# A nanobody against single-stranded DNA-binding protein from Corynebacterium

An exposed tryptophan marks the site on this target, the single-stranded DNA-binding protein of Corynebacterium. A tyrosine and a proline-bearing loop lie to one side, and a strand with an open edge to the other. All structures and effects described here are computed, and none rests on a binding measurement.

Target sequence: MGATFVTIQGNLTEDPTYNNYPPSTTQLTRFRLAASKRRKTDDKDDSGKEIWVESDHLYIDVKCWGKLANNCRMSLRRGHPVTVTGKLITESWQETIYNAEGKQEAVMRSKIVLVASQVAFNLANFQVNSIKTETMTHTIPGSEEMKVRDSATFDFEAERREREQRERELASVSAAAPSFSDEAYNAMAGQEGGEQGSVDTPF

Starting nanobody: QVQLVESGGGLVQAGGSLRLSCAASGFTSSDYLDYWYRQAPGKEREWVAAIFSFDGSTEYADSVKGRFTISRDNAKNTVYLQMNSLKPEDTAVYYCYVVAFGDYWGQGTQVTVSA

Structure prediction before any mutation:
Amino acid sequence: MGATFVTIQGNLTEDPTYNNYPPSTTQLTRFRLAASKRRKTDDKDDSGKEIWVESDHLYIDVKCWGKLANNCRMSLRRGHPVTVTGKLITESWQETIYNAEGKQEAVMRSKIVLVASQVAFNLANFQVNSIKTETMTHTIPGSEEMKVRDSATFDFEAERREREQRERELASVSAAAPSFSDEAYNAMAGQEGGEQGSVDTPF
Amino acid sequence: QVQLVESGGGLVQAGGSLRLSCAASGFTSSDYLDYWYRQAPGKEREWVAAIFSFDGSTEYADSVKGRFTISRDNAKNTVYLQMNSLKPEDTAVYYCYVVAFGDYWGQGTQVTVSA
């Protein structure tokens, strides 16, 4: 029986969501990954900059289990660039809908999910601090020492609000030209401007 | 709707054995957590056994370790709990619980172990 293993590069469309399960607080983290291909056109904008277009869009849900789940929940946020390696599976489930006559009907739904074995942070435009979860700390010089944190006790809503406030403040001070990341980011975020992950089963 | 249907419960004397089954319908996934829980009268529902697809491992509550074995038949989409050396304190309603794309509970099957 063959498995389909893939490596997909992209950006998180939203903050990861999280669930706990016994024993030993087995953890599940989910996030949605957006990938696209960029191509330079022959056109230029009003300021003479090259115009890029995106194509070959892929959106895929990613599941991480256990220790990887905890580390992803603590480390990854909306917009972060990652490379994910794992296997593709199809998940199917039956839903109840109402037909044109108002009667209940059962329909089958399915989606393709990437079950992650590895998640790698792309450092092209980001710097990171790190800690090995079971041993020593490695801190970028000049940064605060990083501590391993338990995702079950961390206040993600508070951190998210603070992060979004910092982003708004940086955008208001900076007159920096837009990048392709801003366009992709706005497209992904513009569909869901509200709360994420507070309750939702991802289905 | 997704359904989980337990079977195989009943009355058995202490020291005996039972095999519970949980047949799932209305969903498929190769990435899952399967659990057996139990609830004795007047007590909270407690975890008993688990089988995890992501590393192929099984885990058991201390009270049943060595006596109970969880297993899964993927072709039948069915989870089993083999219960050996049963004790009166094993008397409970046993539930299957599945995590895949969502969380689902069965309706339960009664196991009664007489002294």
């Amino acid at each position: 029986m063959g498995a389909t293993f893939v490596t997909i590069q992209g950006n998180l469309t939203e903050d990861p969501t999280y669930n706990n399960y016994p024993p030993s607080t087995t953890q599940l983290t989910r996030f949605r990954l957006a990938a696209s291909k960029r191509r330079k056109t022959d056109d230029k904008d009003d300021s003479g900059k090259e115009i890029w277009v995106e194509s070959d869009h892929l959106y895929i849900d990613v599941k991480c289990w256990g220790k990887l789940a905890n580390n992803c929940r603590m480390s990854l946020r909306r917009g972060h660039p990652v490379t994910v390696t794992g296997k593709l599976i199809t998940e199917s489930w039956q839903e109840t809908i109402y037909n044109a006559e108002g009667k209940q009907e059962a329909v089958m739904r399915s989606k393709i999910v990437l079950v992650a074995s590895q998640v790698a942070f792309n450092l092209a435009n980001f710097q990171v601090n790190s800690i090995k979860t079971e041993t020593m700390t490695h801190t970028i010089p000049g940064s605060e020492e990083m501590k391993v944190r338990d995702s079950a006790t961390f206040d993600f809503e508070a951190e998210r609000r603070e992060r979004e406030q910092r982003e708004r403040e940086l955008a208001s001070v900076s007159a920096a030209a837009p990048s392709f990341s801003d366009e992709a980011y706005n497209a992904m975020a513009g569909q869901e401007g509200g709360e994420q992950g507070s309750v939702d089963t991802p289905f | 709707q997704v359904q989980l249907v337990e079977s195989g419960g009943g009355l058995v004397q202490a020291g005996g054995s039972l095999r519970l089954s949980c047949a799932a319908s209305g969903f498929t996934s190769s990435d899952y957590l399967d659990y057996w829980y139990r609830q004795a009268p007047g007590k909270e529902r407690e975890w008993v056994a688990a089988i995890f697809s992501f590393d192929g491992s099984t885990e058991y509550a201390d009270s049943v370790k060595g006596r109970f074995t969880i297993s899964r038949d993927n072709a039948k989409n069915t989870v089993y709990l083999q219960m050996n050396s049963l004790k009166p304190e094993d008397t409970a309603v046993y539930y299957c619980y599945v995590v895949a794309f969502g969380d689902y509970w069965g309706q339960g099957t009664q196991v009664t172990v007489s002294a």

Numbering is sequential along each chain, with no antibody scheme. The nanobody's CDR1 loop covers that tryptophan, Trp65, and hydrogen-bonds to the target strand at Ser92 and Gln94, while CDR3 meets target Tyr21. Every substitution is in the binder, and each mutant is compared with the reference, the best design up to that point.

## CDR3 and the target's Tyr21

Asp103→Tyr replaces a carboxylate that hydrogen-bonds to target Tyr21. The mutant comes out far behind in the prediction. It has no reliable placement on the target, possibly because the bulky ring cannot reproduce that short polar link.

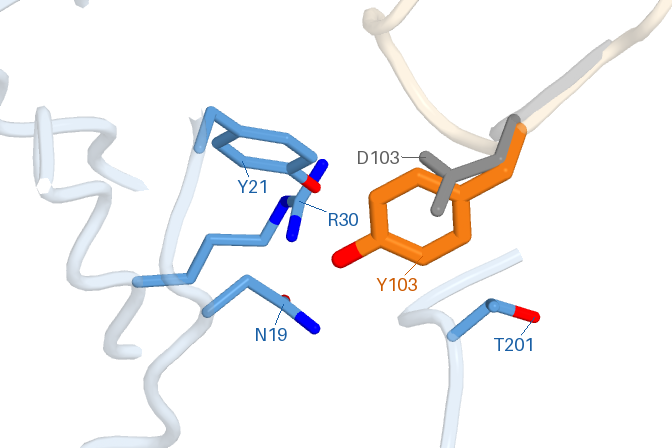
Asp103→Tyr, laid onto the earlier pose near target Asn19, Tyr21 and Arg30, with the old side chain gray, the new one orange and target residues blue. Each close-up shows one of several predicted models, with close polar atoms joined by dashes; the discussion ignores those that don't recur across predictions.

Val99→Ile enlarges a side chain that rests against target Tyr21. Predicted binding is reduced. Isoleucine keeps the contact, but binder Phe54 leaves target Trp65 and binder Phe52 takes its place, suggesting that the extra carbon disturbs the surrounding fit.

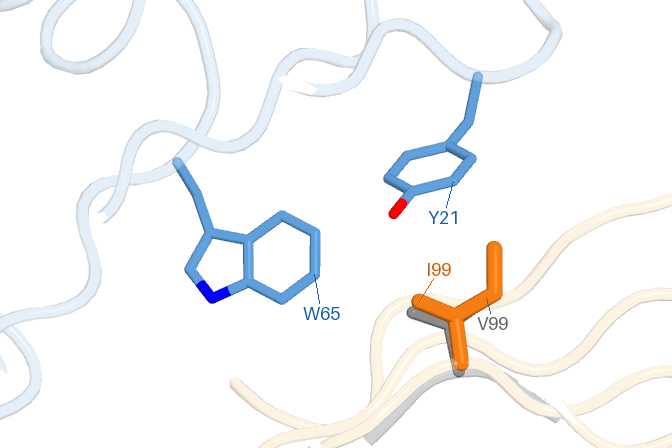
Val99→Ile with target Tyr21 and Trp65.

Ala100→Tyr alters a residue whose backbone hydrogen-bonds to target Arg30. It falls behind in the prediction, and its binding mode is uncertain. A backbone held so close to the target may leave little room for a ring.

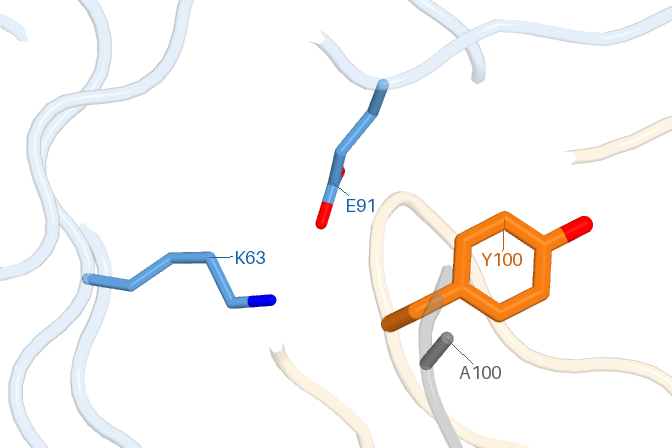
Ala100→Tyr with target Lys63 and Glu91.

## CDR1 and CDR3 along the target strands

Gly26→Phe changes a residue paired backbone to backbone with target Gln94. Predicted binding is essentially unchanged. The ring lies against target Ser92, and binder Tyr35 and Tyr97 engage target Tyr21, perhaps offsetting lost hydrogen bonds to target Glu91, Ser92 and Gln94.

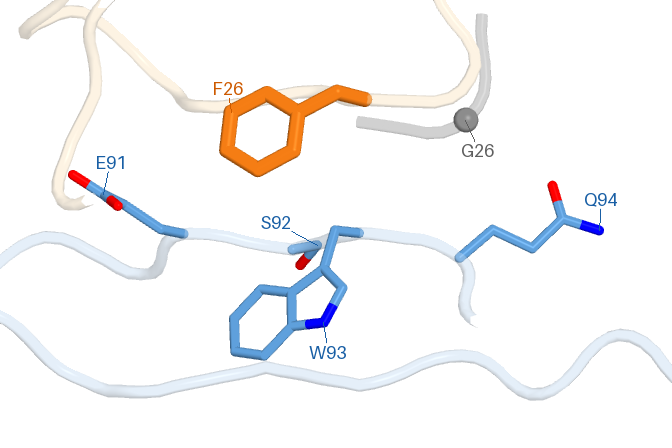
Gly26→Phe beside target Glu91, Ser92, Trp93 and Gln94.

The next mutant is Asp31→Gly + Tyr97→Trp + Phe101→Tyr + Asp103→Tyr. Asp31 forms a salt bridge with target Lys63 and a hydrogen bond with Trp65, Phe101 covers target Glu91 to Trp93, and Tyr97 and Asp103 both face target Tyr21. Predicted binding is greatly reduced, and no dependable pose emerges. Asp103→Tyr is damaging alone, so the other substitutions cannot be judged.

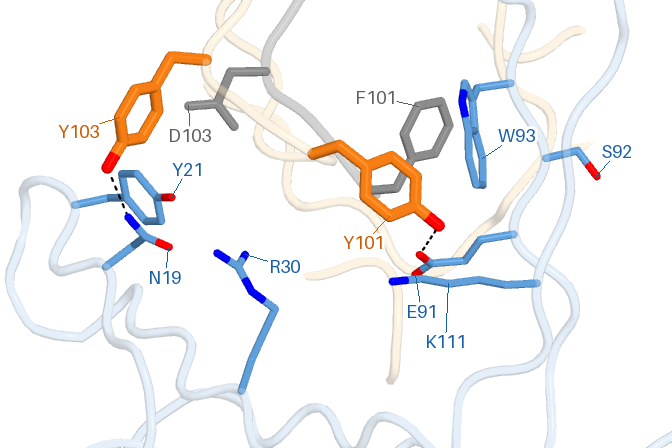
Phe101→Tyr + Asp103→Tyr with target Tyr21, Arg30, Glu91 and Trp93.

Ser30→Gly removes a side chain that only grazes target Ile89. This mutant lands far behind in the prediction, without a settled placement. So faint a contact does not explain the loss, though glycine may loosen the loop next to binder Asp31.

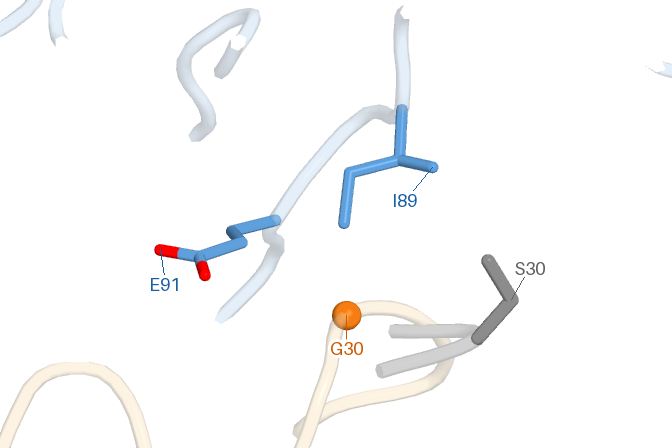
Ser30→Gly near target Ile89 and Glu91.

Asp31→Glu lengthens the acid that bonds to target Lys63 and Trp65 and lies close to target Glu91. Predicted binding is reduced, and the pose becomes uncertain. Charge alone seems insufficient: the longer chain may miss its partners or approach the like charge of Glu91.

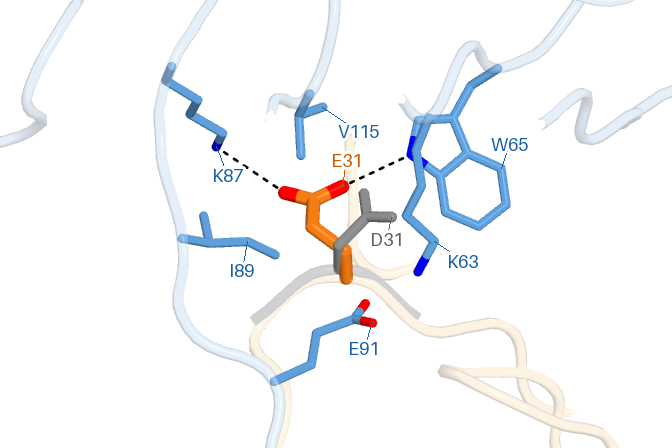
Asp31→Glu among target Lys63, Trp65, Ile89 and Glu91.

Gly102→Ala adds a methyl group where the binder brushes target Phe203. The prediction is about level with the reference, which stands. Alanine makes no lasting contact and is probably tolerated because it sits at the margin.

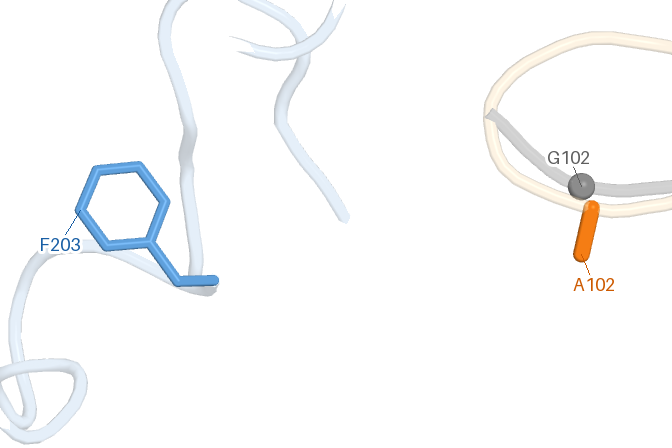
Gly102→Ala with target Phe203.

## The target's proline loop and the Trp93 flank

Tyr35→Leu replaces a ring that lies against target Pro22 and hydrogen-bonds to its backbone. The mutant comes out ahead in the prediction and becomes the reference. The nanobody resettles, with Leu35 and binder Tyr97 against target Tyr21 and binder Val2 paired with the backbone of target Gln94. A compact hydrophobic side chain plausibly allows a fit worth more than the lost hydrogen bond.

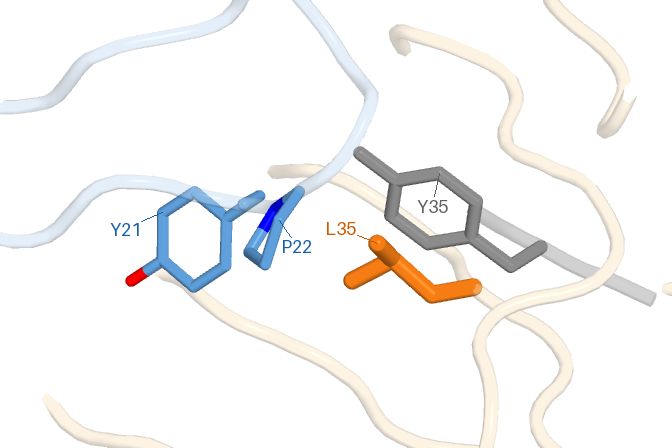
Tyr35→Leu with target Tyr21 and Pro22.

Gly26→Gln + Tyr32→Asn + Leu35→Ala + Phe101→Leu follows. Gly26 pairs with target Gln94, Tyr32 skims target Trp65, Leu35 meets target Tyr21, and Phe101 now lies among target Arg30, Asp61, Lys63, Lys111 and Val113. Predicted binding is reduced. In an altered pose, Gln26 keeps the pairing, Leu101 moves to target Glu91 and Trp93, and Ala35 loses touch with the target. That lost hydrophobic contact may matter, but no substitution is isolated.

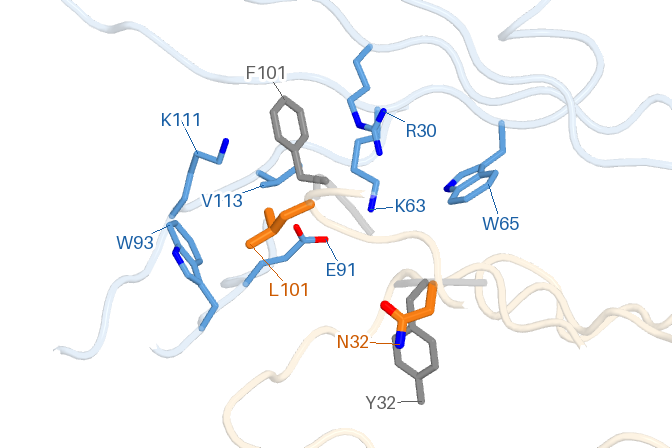
Phe101→Leu + Tyr32→Asn with target Arg30, Lys63, Trp65, Glu91 and Trp93.

Gly26→Ser + Phe52→Tyr + Glu59→His + Phe101→His revisits positions 26 and 101. It also changes Phe52, which contacts target Trp65, and Glu59, which is just within reach of target Ser24 and Thr25. Predicted binding is improved, and the whole set is carried forward. As the binder repositions, Ser26 keeps the Gln94 pairing, His59 meets target Pro23, and His101 lies against target Glu91 and Trp93. Tyr52 touches target Thr26 and Trp65 and hydrogen-bonds to the Pro22 backbone. Better coverage of the proline loop may contribute, although the credit belongs to the combination.

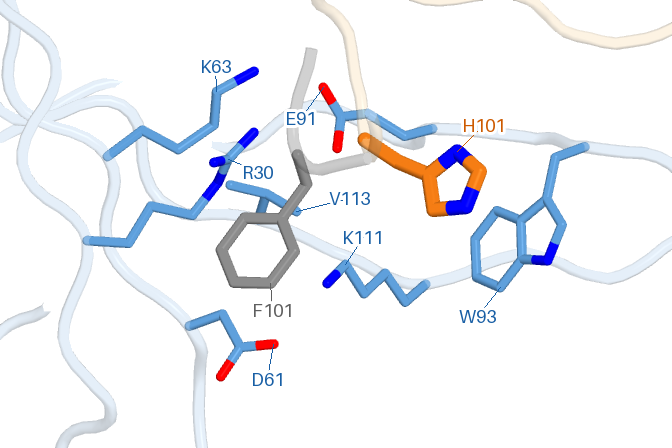
Phe101→His with target Arg30, Lys63, Glu91 and Trp93.

## Around the target's Trp65

Tyr32→Ser removes a ring with only marginal contact to target Trp65. Predicted binding is about the same, and the reference is kept. Serine has no persistent partner, suggesting that the ring contributes little.

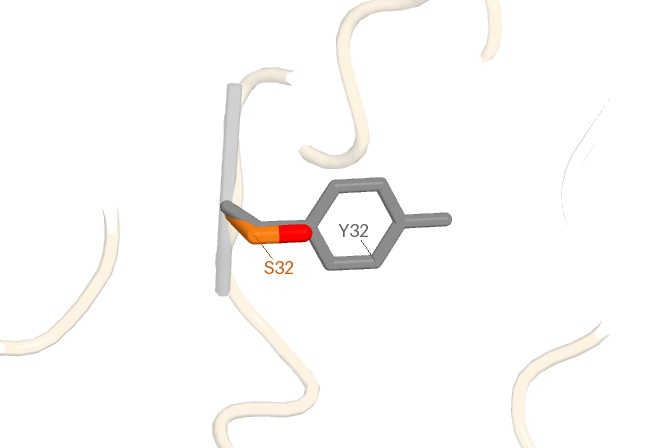
Tyr32→Ser, with no target residue near enough to be drawn.

Leu33→Ala trims a side chain that touches target Tyr21 and Trp65. This mutant moves ahead in the prediction and is the new reference. Alanine still meets Trp65, while binder Tyr52 gains target Tyr21 and binder Phe54 gains target Gly66. The smaller residue probably lets those rings settle closer.

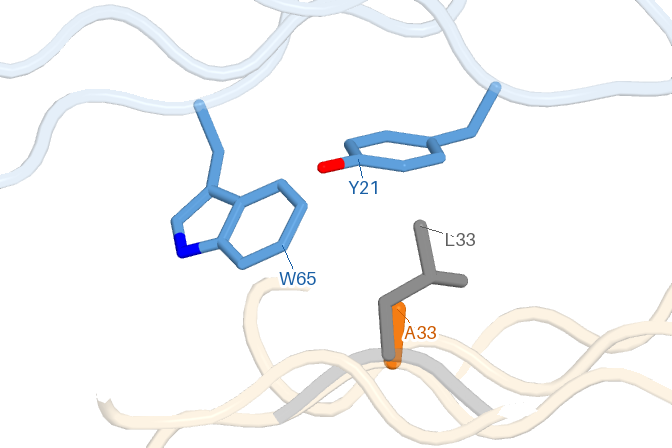
Leu33→Ala with target Tyr21 and Trp65.

Asp31→Thr removes the carboxylate bonded to target Lys63 and Trp65. The mutant comes out behind in the prediction. Threonine makes no stable contact, and although binder Tyr32 moves onto Lys63 and Trp65, the backbone pairing with target Ser92 and Gln94 is lost. Together with the glutamate result, this suggests that both the charge and the length of aspartate matter.

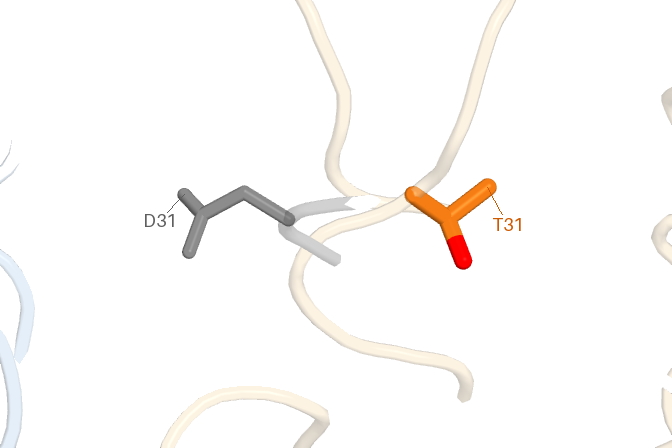
Asp31→Thr, with the old binder laid onto the new pose and no target residue near enough to be drawn.

In Thr28→Ile + Asp31→Ser + Ala50→Thr + Tyr52→Met, the outgoing Thr28 pairs with target Ser92 and Asp31 holds target Lys63 and Trp65. Ala50 grazes target Pro22, and Tyr52 spans target Tyr21, Pro22, Thr26 and Trp65. Predicted binding is sharply reduced. The binder shifts, Ile28 loses the pairing and Ser31 disengages, while Thr50 bonds to the Pro22 backbone and Met52 retains Thr26 and Trp65. Losing Asp31 is a likely contributor, but its share cannot be separated.

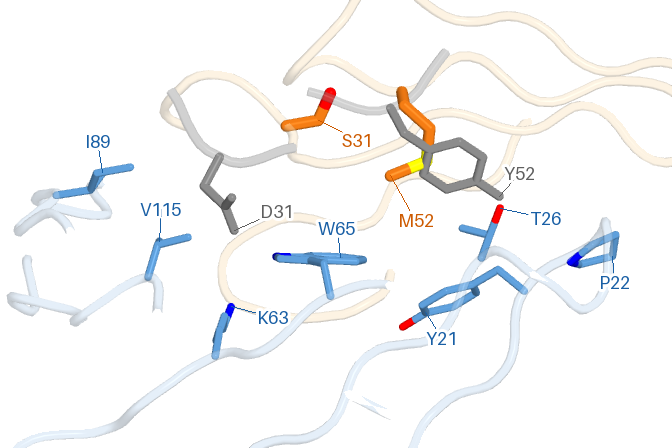
Tyr52→Met + Asp31→Ser with target Tyr21, Pro22, Thr26, Lys63 and Trp65.

Tyr52→Arg exchanges the ring touching target Tyr21, Pro22, Thr26 and Trp65 for a flexible cation. The prediction shows no clear change, so tyrosine stays. Arginine hydrogen-bonds to target Thr25 and Thr26, which may compensate for the lost aromatic contacts.

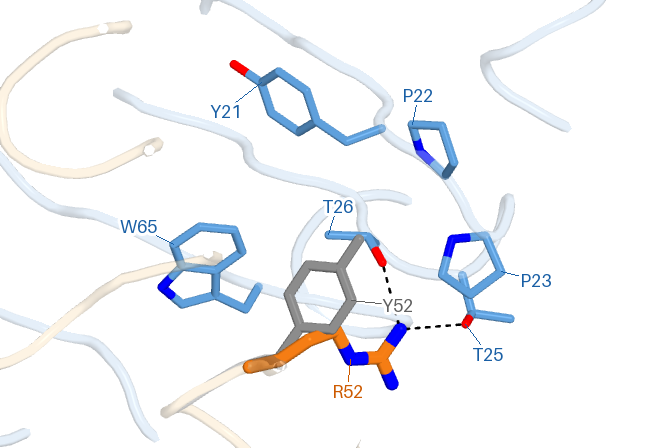
Tyr52→Arg with target Tyr21, Pro22, Thr25, Thr26 and Trp65.

Phe54→Asn replaces a ring lying against target Trp65 and Gly66. Predicted binding is reduced. Asparagine still reaches Trp65, but a small polar amide probably covers the indole less well.

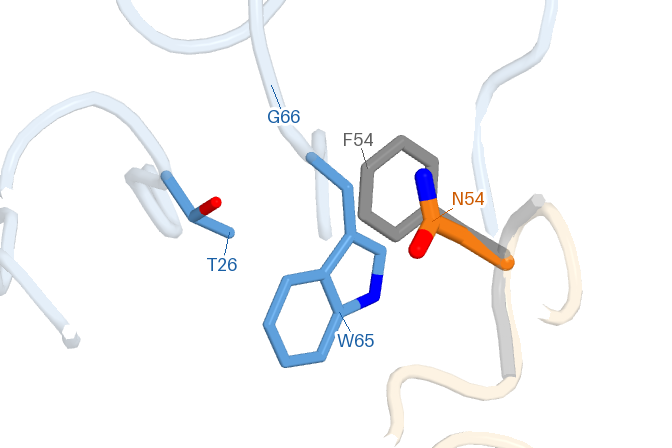
Phe54→Asn with target Thr26, Trp65 and Gly66.

## The interface as a whole

The best design carries Gly26→Ser + Leu33→Ala + Tyr35→Leu + Phe52→Tyr + Glu59→His + Phe101→His. It comes out far ahead of the starting nanobody in the prediction, with a confidently modelled interface.

Final nanobody: QVQLVESGGGLVQAGGSLRLSCAASSFTSSDYADLWYRQAPGKEREWVAAIYSFDGSTHYADSVKGRFTISRDNAKNTVYLQMNSLKPEDTAVYYCYVVAHGDYWGQGTQVTVSA

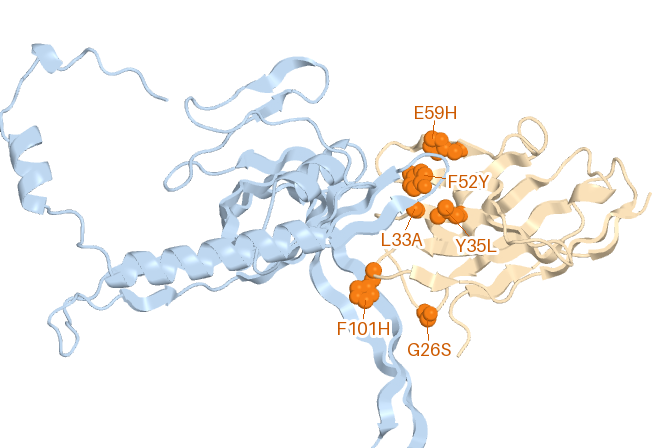
The final complex, with the target pale blue, the binder pale orange and side chains that differ from the start as orange spheres.

Around target Trp65 and Lys63, the predictions favor aspartate at binder position 31, a small residue at 33 and an aromatic ring at 54. Position 52 accepts tyrosine or arginine, both able to hydrogen-bond to the target's proline loop. Around target Tyr21 and Pro22, they favor leucine at 35, valine at 99 and aspartate at 103, with alanine at 100 beside target Arg30.

Binder Ser26 and Thr28 pair with the target strand through their backbones. Ser26, Tyr52, His59 and His101 are supported only as a group, while positions 32 and 102 tolerate the small residues tried. The predictions argue against added bulk at 99, 100 or 103, glycine at 30, a small polar residue at 54, and lengthening or neutralizing Asp31.